# Recognition of a Pseudomonas OmpA family protein by an antibody Fv

The target is an OmpA family protein from Pseudomonas, possibly a single domain of it. Its binding site centres on a helical face, flanked by loops and a strand.

Target sequence: MKFDFDKSNVKSQYMPDINNVADFMKQYPSTTTTVAGYTDSVGTDAYNLKLSQRRADAVRAALVNQGVASNRVDAVGHGKANPVATNATAEGRALNRRVEATVQAEAK

Starting Fv, the first lead: VH: QVQLKESGPGLVAPSQSLSITCTVSGFSLTSQHVSWIRQPPGKGLEWLGVIFYIGQTIYNSAFLSRLSISKDNSKSQVFLKMNSLQTDDTAIYYCVRDLISGRDVWGAGTTVTVSS VL: DVLMTQTPLSLPVSLGDQASISCRSSQSLVGSDGYTYLEWYLQKPGQSPQLLIYKVSNRFSGVPDRFSGSGSGTDFTLKINRVEAEDLGLYYCFQDSHDYSTFGGGTKLEIK

The predicted pose of the binder on its target:
């Protein structure tokens, strides 16, 4: 699941998706999620690490606020790594400014 | 209860290296970030750097060549290492929990005196 | 690096007074995400600093409502309405909007 960002805020249109992920995780208490934040290529590596971490932390905070235990949510900023679109166009950079959430079941 | 506790050498000779251990409790280093801040005697606070919980670091540019932050998640410990100490590195050194809402819990600090 | 200039350096007050502390940054603290990561800390005598305000104006949990933060861009203010004895100490502004974070020089709030 991917969340598009306006700056570092989770857009209000994605709150239903966050609520659905949280409800699923509460129904299946052995699940965990990895929340991975990304930026486009503009700016320094240090700034992009900070910004991507803030994006990931915002999604984690939203999940925790909906009742998911904090130790079940990892949030990691990857800066400008792993682009999904070209950084040469405004449209491509907008697609790279994202958070990806993956829900995993615990083994066994 | 969230706590951070610094343990350092106290007195260090100039040109030597500083090592400080921050032991945390009440939260996991696999889920929360830790920053380091120091305060020289009679002076203000100085930000040194942060280690994100996944292990990535950002350092103050003034210290980049001689500062290293690392951690051991299983021991709940964060480490500060600073090389080539001089007398103006005399300070109280703090480790601090670093949240999106700010640096909310501080250790009591450990005093490091750099003197011959 | 972003220079953070606090004024005044020393602020003598009587208990019950309003106090106002200014923080000015050498560069805008508005990040590319539109947020301003400007924080205020209090260090009471003999203690570690404690967080008062984050993102310009949000009071941290447990901070009395006599503390308020305001400002934008490069100019920020911490106000204390009706100073109490427990409010005395060193106040620092702090920015986390740029690559490297920086503190202001500090303001000592003390009794006249």
């Amino acid at each position: 699941m991917k969340f598009d960002f306006d700056k570092s805020n989770v857009k209000s249109q994605y709150m239903p998706d966050i609520n659905n992920v949280a409800d699923f995780m509460k129904q299946y208490p052995s699940t965990t999620t990895t929340v991975a934040g990304y930026t486009d290529s503009v700016g320094t590596d240090a700034y992009n690490l900070k910004l991507s971490q803030r994006r990931a932390d915002a999604v984690r905070a939203a999940l925790v606020n909906q009742g998911v235990a904090s130790n079940r949510v990892d949030a990691v900023g990857h800066g400008k790594a792993n682009p999904v679109a070209t950084n040469a166009t405004a449209e491509g950079r907008a697609l790279n400014r994202r958070v990806e959430a993956t829900v995993q079941a615990e083994a066994k | 209860q969230v706590q951070l506790k610094e343990s350092g050498p106290g007195l260090v000779a100039p040109s030597q290296s500083l090592s400080i251990t921050c032991t945390v409790s009440g939260f996991s280093l696999t889920s929360q970030h830790v920053s380091w801040i120091r305060q020289p005697p009679g002076k203000g606070l100085e930000w040194l750097g942060v280690i994100f919980y996944i292990g990535q670091t950002i350092y103050n540019s003034a210290f980049l060549s001689r500062l290293s932050i690392s951690k051991d998640n299983s021991k709940s410990q964060v480490f500060l290492k600073m090389n080539s100490l001089q007398t103006d590195d005399t300070a109280i050194y703090y480790c601090v929990r670093d949240l999106i809402s700010g640096r909310d819990v501080w250790g009591a600090g450990t005093t490091v005196t750099v003197s011959s | 690096d972003v220079l953070m200039t606090q004024t005044p350096l020393s602020l003598p007050v009587s208990l019950g007074d309003q106090a106002s502390i200014s923080c000015r940054s050498s560069q805008s603290l508005v990040g590319s995400d539109g947020y301003t990561y400007l924080e205020w800390y209090l260090q009471k005598p003999g203690q570690s600093p404690q967080l008062l305000i984050y993102k310009v104006s949000n009071r941290f949990s447990g901070v009395p409502d006599r503390f308020s933060g305001s400002g934008s861009g490069t100019d920020f203010t911490l106000k204390i309405n009706r100073v109490e004895a427990e409010d005395l100490g060193l106040y620092y502004c702090f920015q986390d909007s740029h690559d490297y974070s920086t503190f202001g020089g500090g303001t000592k709030l003390e009794i006249k």

Numbering is sequential along each chain. Binder residues are marked VH or VL, and unmarked residues are the target's. The helical face includes A46, Y47, K50, Q53, R54 and D57, with the K7–N9 loop and D74–G77 strand alongside. All structures and binding effects are computed, not measured.

## 1. VH Y53->L / VH I100->S / VL Y37->F

VH Y53 hydrogen-bonds to the A75 backbone, VH I100 grazes R54, D57 and A58, and VL Y37 bonds to S8 while lying against R54. The combination is predicted to be strongly deleterious. No reliable pose emerges, so the cost cannot be apportioned.

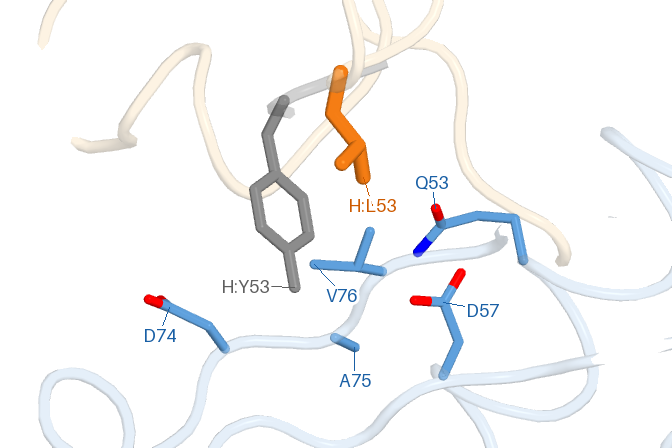
VH Y53->L near Q53, A75 and V76, with the old side chain gray, the new one orange and target residues blue. The close-ups each come from a single predicted structure, whose polar contacts are dashed; a bond that most other predictions lack is treated as absent in the text.

## 2. VH H33->L / VH I100->S

VH H33 rests on Q53 and hydrogen-bonds to D57, which VH I100 only brushes. The modelled interface deteriorates. The serine bonds to D57, but the leucine scarcely reaches Q53, and the VH F52–Q53 and VH Y53–A75 contacts disappear. These losses may outweigh the new bond.

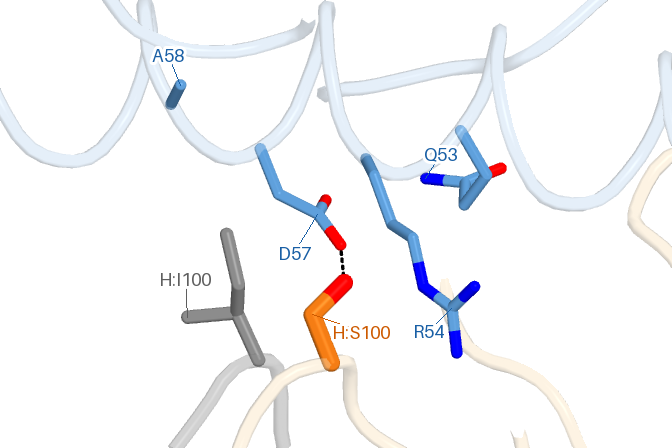
VH I100->S beside R54, D57 and A58.

## 3. VH Q32->S / VL Y37->F

VH Q32 has no stable target contact, whereas VL Y37 touches S8 and R54. The modelled interaction gets weaker. The serine stays uninvolved, and phenylalanine keeps R54 but lacks the hydroxyl for S8. That loss may matter here, although neither mutation is tested alone.

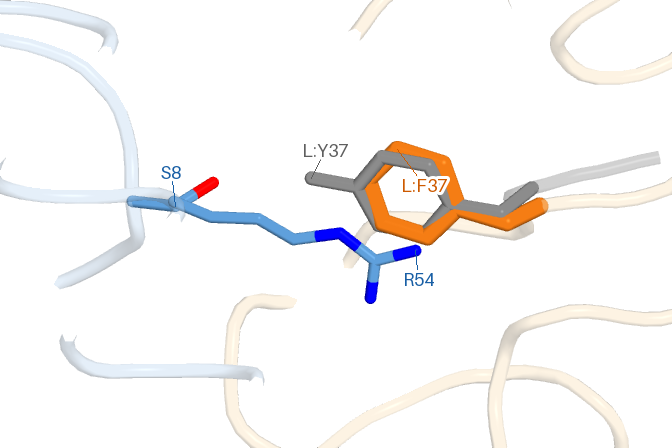
VL Y37->F with S8 and R54.

## 4. VH F52->K / VH I54->M

In CDR-H2, VH F52 lies against Q53 and VH I54 against V76. Replacing both is predicted to be severely damaging. The complex cannot be placed with confidence; lysine may be a poor substitute for an aromatic ring so near the positive K50.

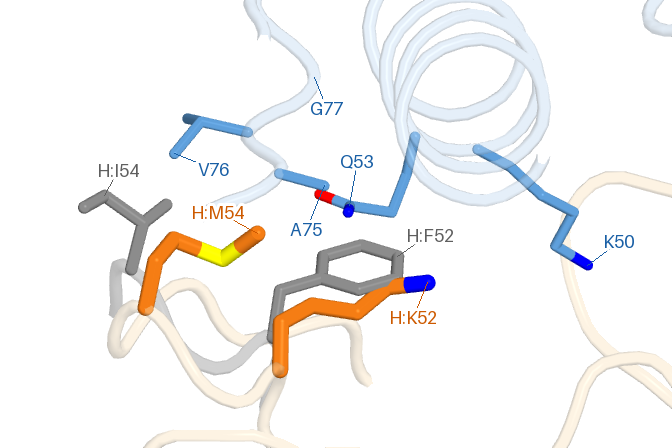
VH F52->K / VH I54->M near K50, Q53 and V76.

## 5. VH H33->T / VL Y35->T

VH H33 hydrogen-bonds to D57, and VL Y35 to N9. With two threonines, the modelled interface deteriorates sharply. No dependable pose remains, perhaps because short side chains cannot fill the space of the rings.

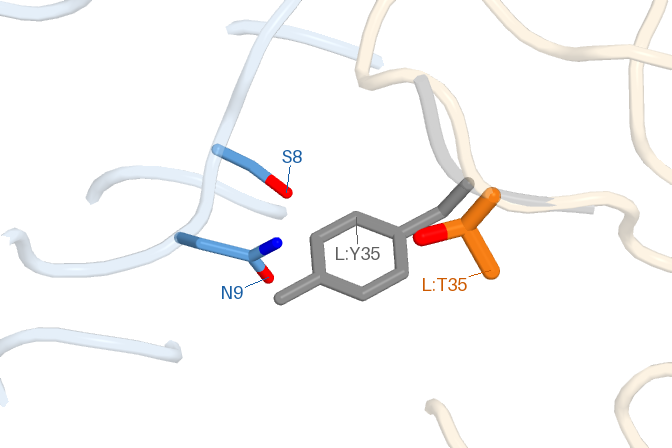
VL Y35->T beside S8 and N9.

## 6. VL D33->N / VL D96->W

VL D33 contacts K7, S8 and L51, while VL D96 forms salt bridges with K50 and R54. The variant is predicted to be highly deleterious. Its binding geometry is unresolved, but removing two negative charges and adding a bulky indole plausibly suits this basic surface badly.

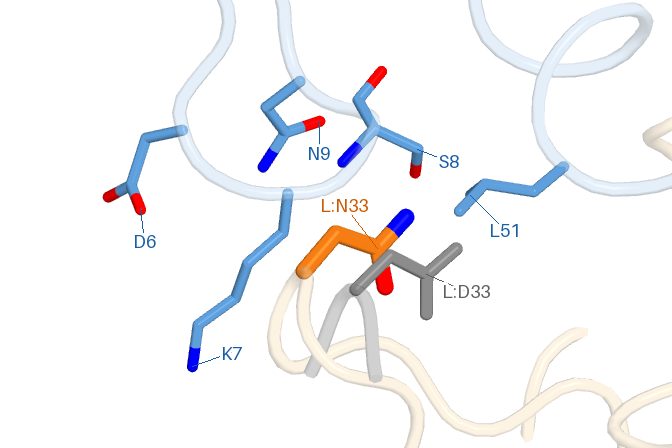
VL D33->N near K7, S8 and L51, with the variant superposed on the earlier design's pose.

## 7. VH F52->A / VL S32->V / VL G34->E

VH F52 touches Q53, VL S32 hydrogen-bonds to Y47 through side chain and backbone, and VL G34 skims K7. The modelled interaction becomes much weaker. No trustworthy pose explains why, though the loss of a ring and a hydroxyl may contribute. The starting Fv remains the lead.

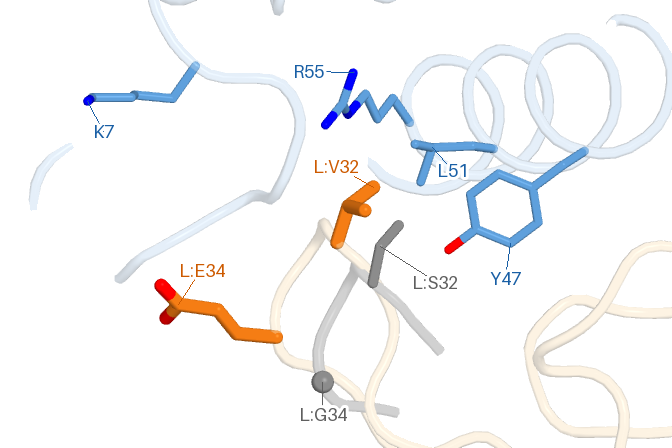
VL S32->V / VL G34->E near K7, Y47 and R55.

## 8. VL G31->D / VL Y37->F

VL G31 lightly touches Y47, and VL Y37 contacts S8 and R54. This pair is predicted to be beneficial and is carried forward. The new aspartate only grazes Y47 and L51, and phenylalanine retains R54. VL D33 trades S8 for a salt bridge with R55, while VL Y35 loses its N9 bond. CDR-L1 may be settling into better charge pairing.

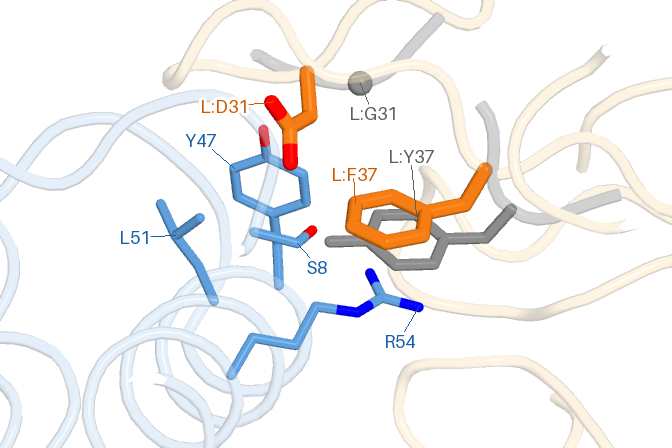
VL G31->D / VL Y37->F with S8, Y47, L51 and R54.

## 9. VH I54->L / VH I100->S / VL D99->A

In the current lead, VH I54 touches V76, VH I100 brushes R54 and A58, and VL D99 bonds to T44 beside A46 and Y47. The modelled interface improves, and all three mutations are kept. Leucine retains V76, and serine makes no lasting contact. Alanine gives up T44 but keeps A46 and Y47, and its backbone bonds to K50. VH Q56 gains a bond to the G77 backbone. A small, uncharged residue may fit better against the helix, though credit is shared.

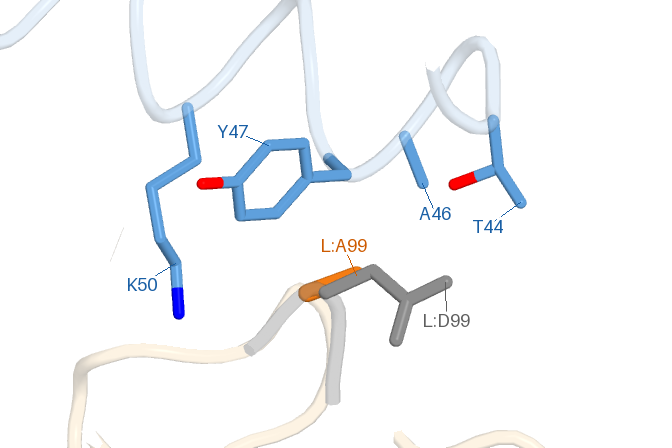
VL D99->A with T44, A46, Y47 and K50.

## 10. VH S100->M / VL S101->R

VH S100 has no persistent partner, and VL S101 hydrogen-bonds to K50. The exchange is predicted to be damaging. Methionine reaches D57 and A58, but arginine brings a positive charge against K50, and the VL A99 backbone bond to that lysine is lost. Repulsion is a likely cause.

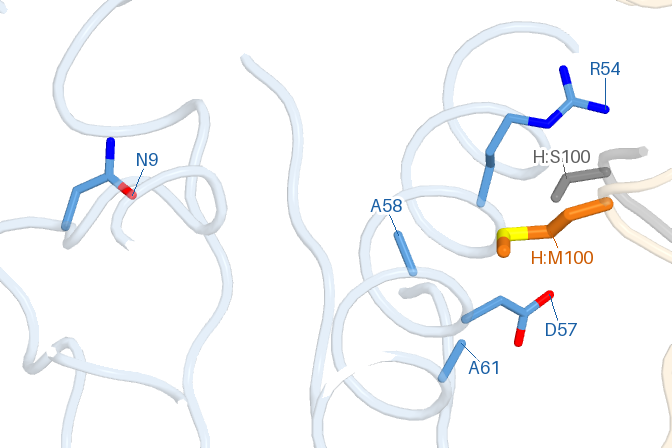
VH S100->M near R54, D57 and A58.

## 11. VL F37->Y / VL A99->D

These reversions replace VL F37, against R54, and VL A99, against A46, Y47 and K50. The modelled interaction weakens. Aspartate recovers T44, but tyrosine does not recover S8. Although VL D31 gains a bond to Y47, the VL D33–R55 salt bridge and backbone bonds to Y47 and K50 vanish, apparently a poor trade.

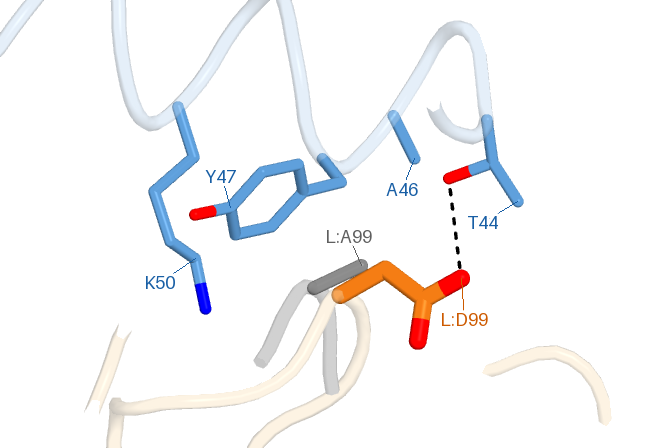
VL A99->D with T44, A46, Y47 and K50.

## 12. VH L54->D / VL Y35->F

VH L54 sits against V76, while VL Y35 touches K7 and bonds to the backbone of S8 and N9. The result is predicted to be deleterious. Aspartate hardly meets V76, and phenylalanine shifts toward N9–K11 without those bonds. A charge facing valine probably fits poorly, and a new VL K55–N9 bond does not rescue the variant.

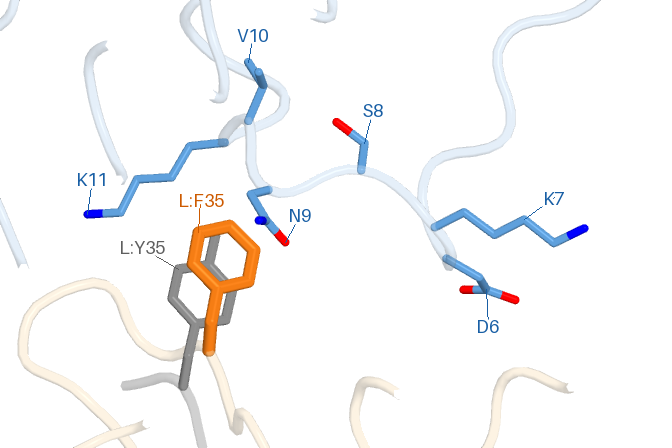
VL Y35->F along the D6–K11 segment.

## 13. VH H33->L / VH Y53->L

VH H33 touches Q53 and bonds to D57, and VH Y53 bonds to the A75 backbone. The double mutation is predicted to be advantageous and becomes the current lead. Both bonds go, as does that from VH Q56 to G77. The leucines lie against Q53 and V76 respectively, while VH F52 gains K50 and VH I58 gains A46, suggesting better nonpolar packing. Each leucine appeared in an earlier setback, so context evidently matters.

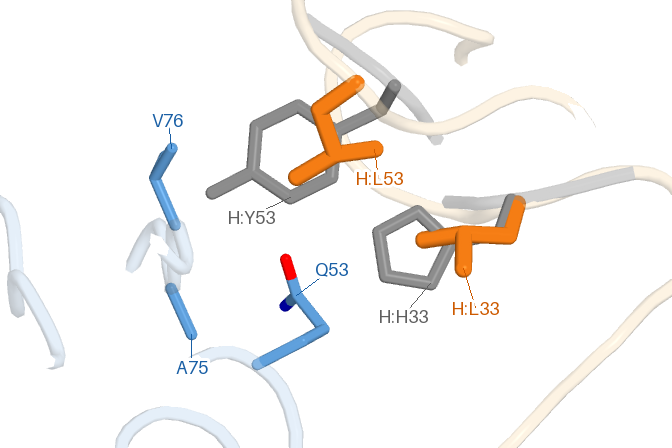
VH H33->L / VH Y53->L near Q53, A75 and V76, with the old binder superposed on the new pose.

## 14. VH I58->L / VL S97->M

VH I58 contacts A46, and VL S97 skims Y47 and R54. The modelled interface deteriorates markedly. Leucine touches A46 and K50, and methionine meets Y47, but VL S32 and VL A99 lose their packing there. R54 switches its salt bridge from VL D96 to VL D31. The longer methionine may crowd this region.

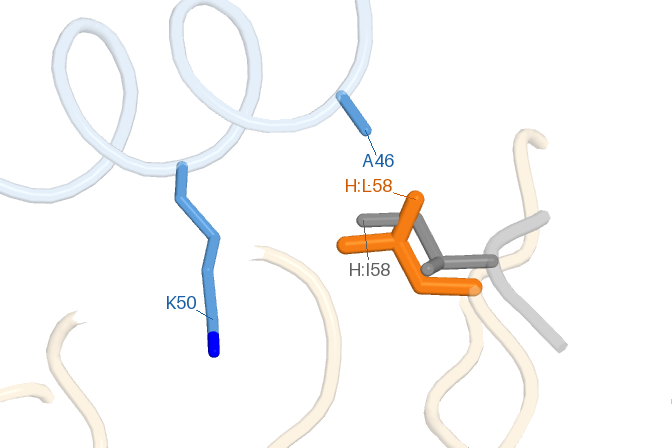
VH I58->L with A46 and K50.

## 15. VL D31->Y / VL Y35->W / VL A99->L

VL D31 grazes Y47, L51 and R54, VL Y35 touches K7, and VL A99 contacts A46, Y47 and K50. Enlarging all three is predicted to be very damaging. The new aromatics make only glancing contacts, leucine keeps just A46, and the VL D33–R55 salt bridge breaks. Extra bulk probably prevents a close fit.

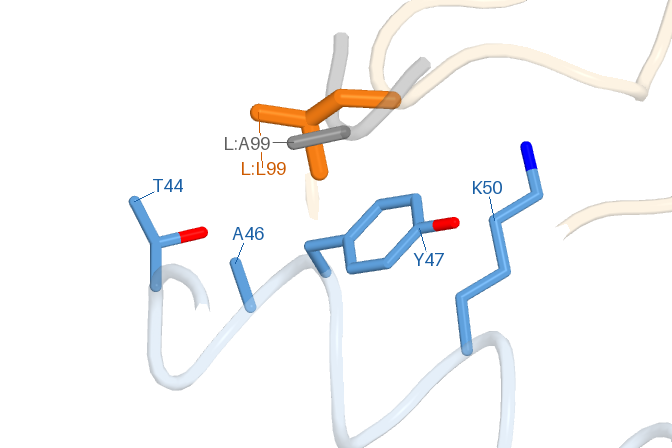
VL A99->L with T44, A46, Y47 and K50.

## What the target asks of a binder

Variant 13 is the best design overall, with a confidently modelled interface and predicted binding far better than at the start.

Final sequence: VH: QVQLKESGPGLVAPSQSLSITCTVSGFSLTSQLVSWIRQPPGKGLEWLGVIFLLGQTIYNSAFLSRLSISKDNSKSQVFLKMNSLQTDDTAIYYCVRDLSSGRDVWGAGTTVTVSS VL: DVLMTQTPLSLPVSLGDQASISCRSSQSLVDSDGYTFLEWYLQKPGQSPQLLIYKVSNRFSGVPDRFSGSGSGTDFTLKINRVEAEDLGLYYCFQDSHAYSTFGGGTKLEIK

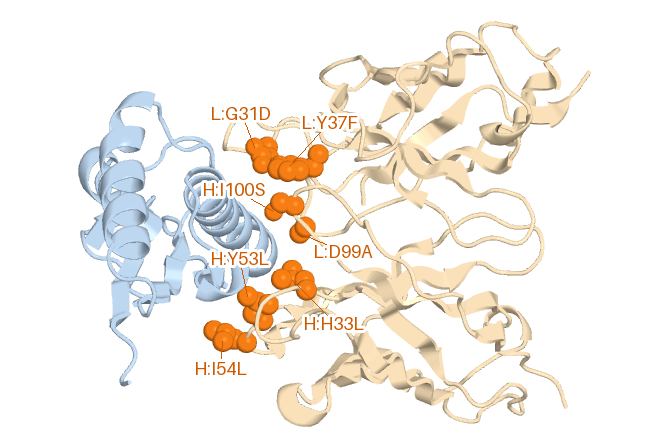
The final complex, with the target pale blue, the binder pale orange and side chains that differ from the start as orange spheres.

The predictions favor acidic VL residues opposite the basic helix: VL D96 for K50 and R54, and VL D33 for R55, with VL D31 nearby. Small side chains suit the surrounding positions. VL S32 bonds to Y47, VL S101 bonds to K50, and VL A99 fits against A46 and Y47. The rings of VL F37 and VL Y35 meet R54 and K7.

In VH, the predictions favor mostly nonpolar contacts: VH L33 against Q53, VH F52 across L49, K50 and Q53, VH I58 against A46, and VH L53 and VH L54 against V76. VH S100 supplies a hydrogen bond to D57.

They disfavor positive charge near K50, an acid facing V76, loss of the VL aspartates, and added bulk around Y47. Because every variant combines mutations, these preferences are inferences, and a substitution that accompanies a predicted loss in one background can belong to a gain in another.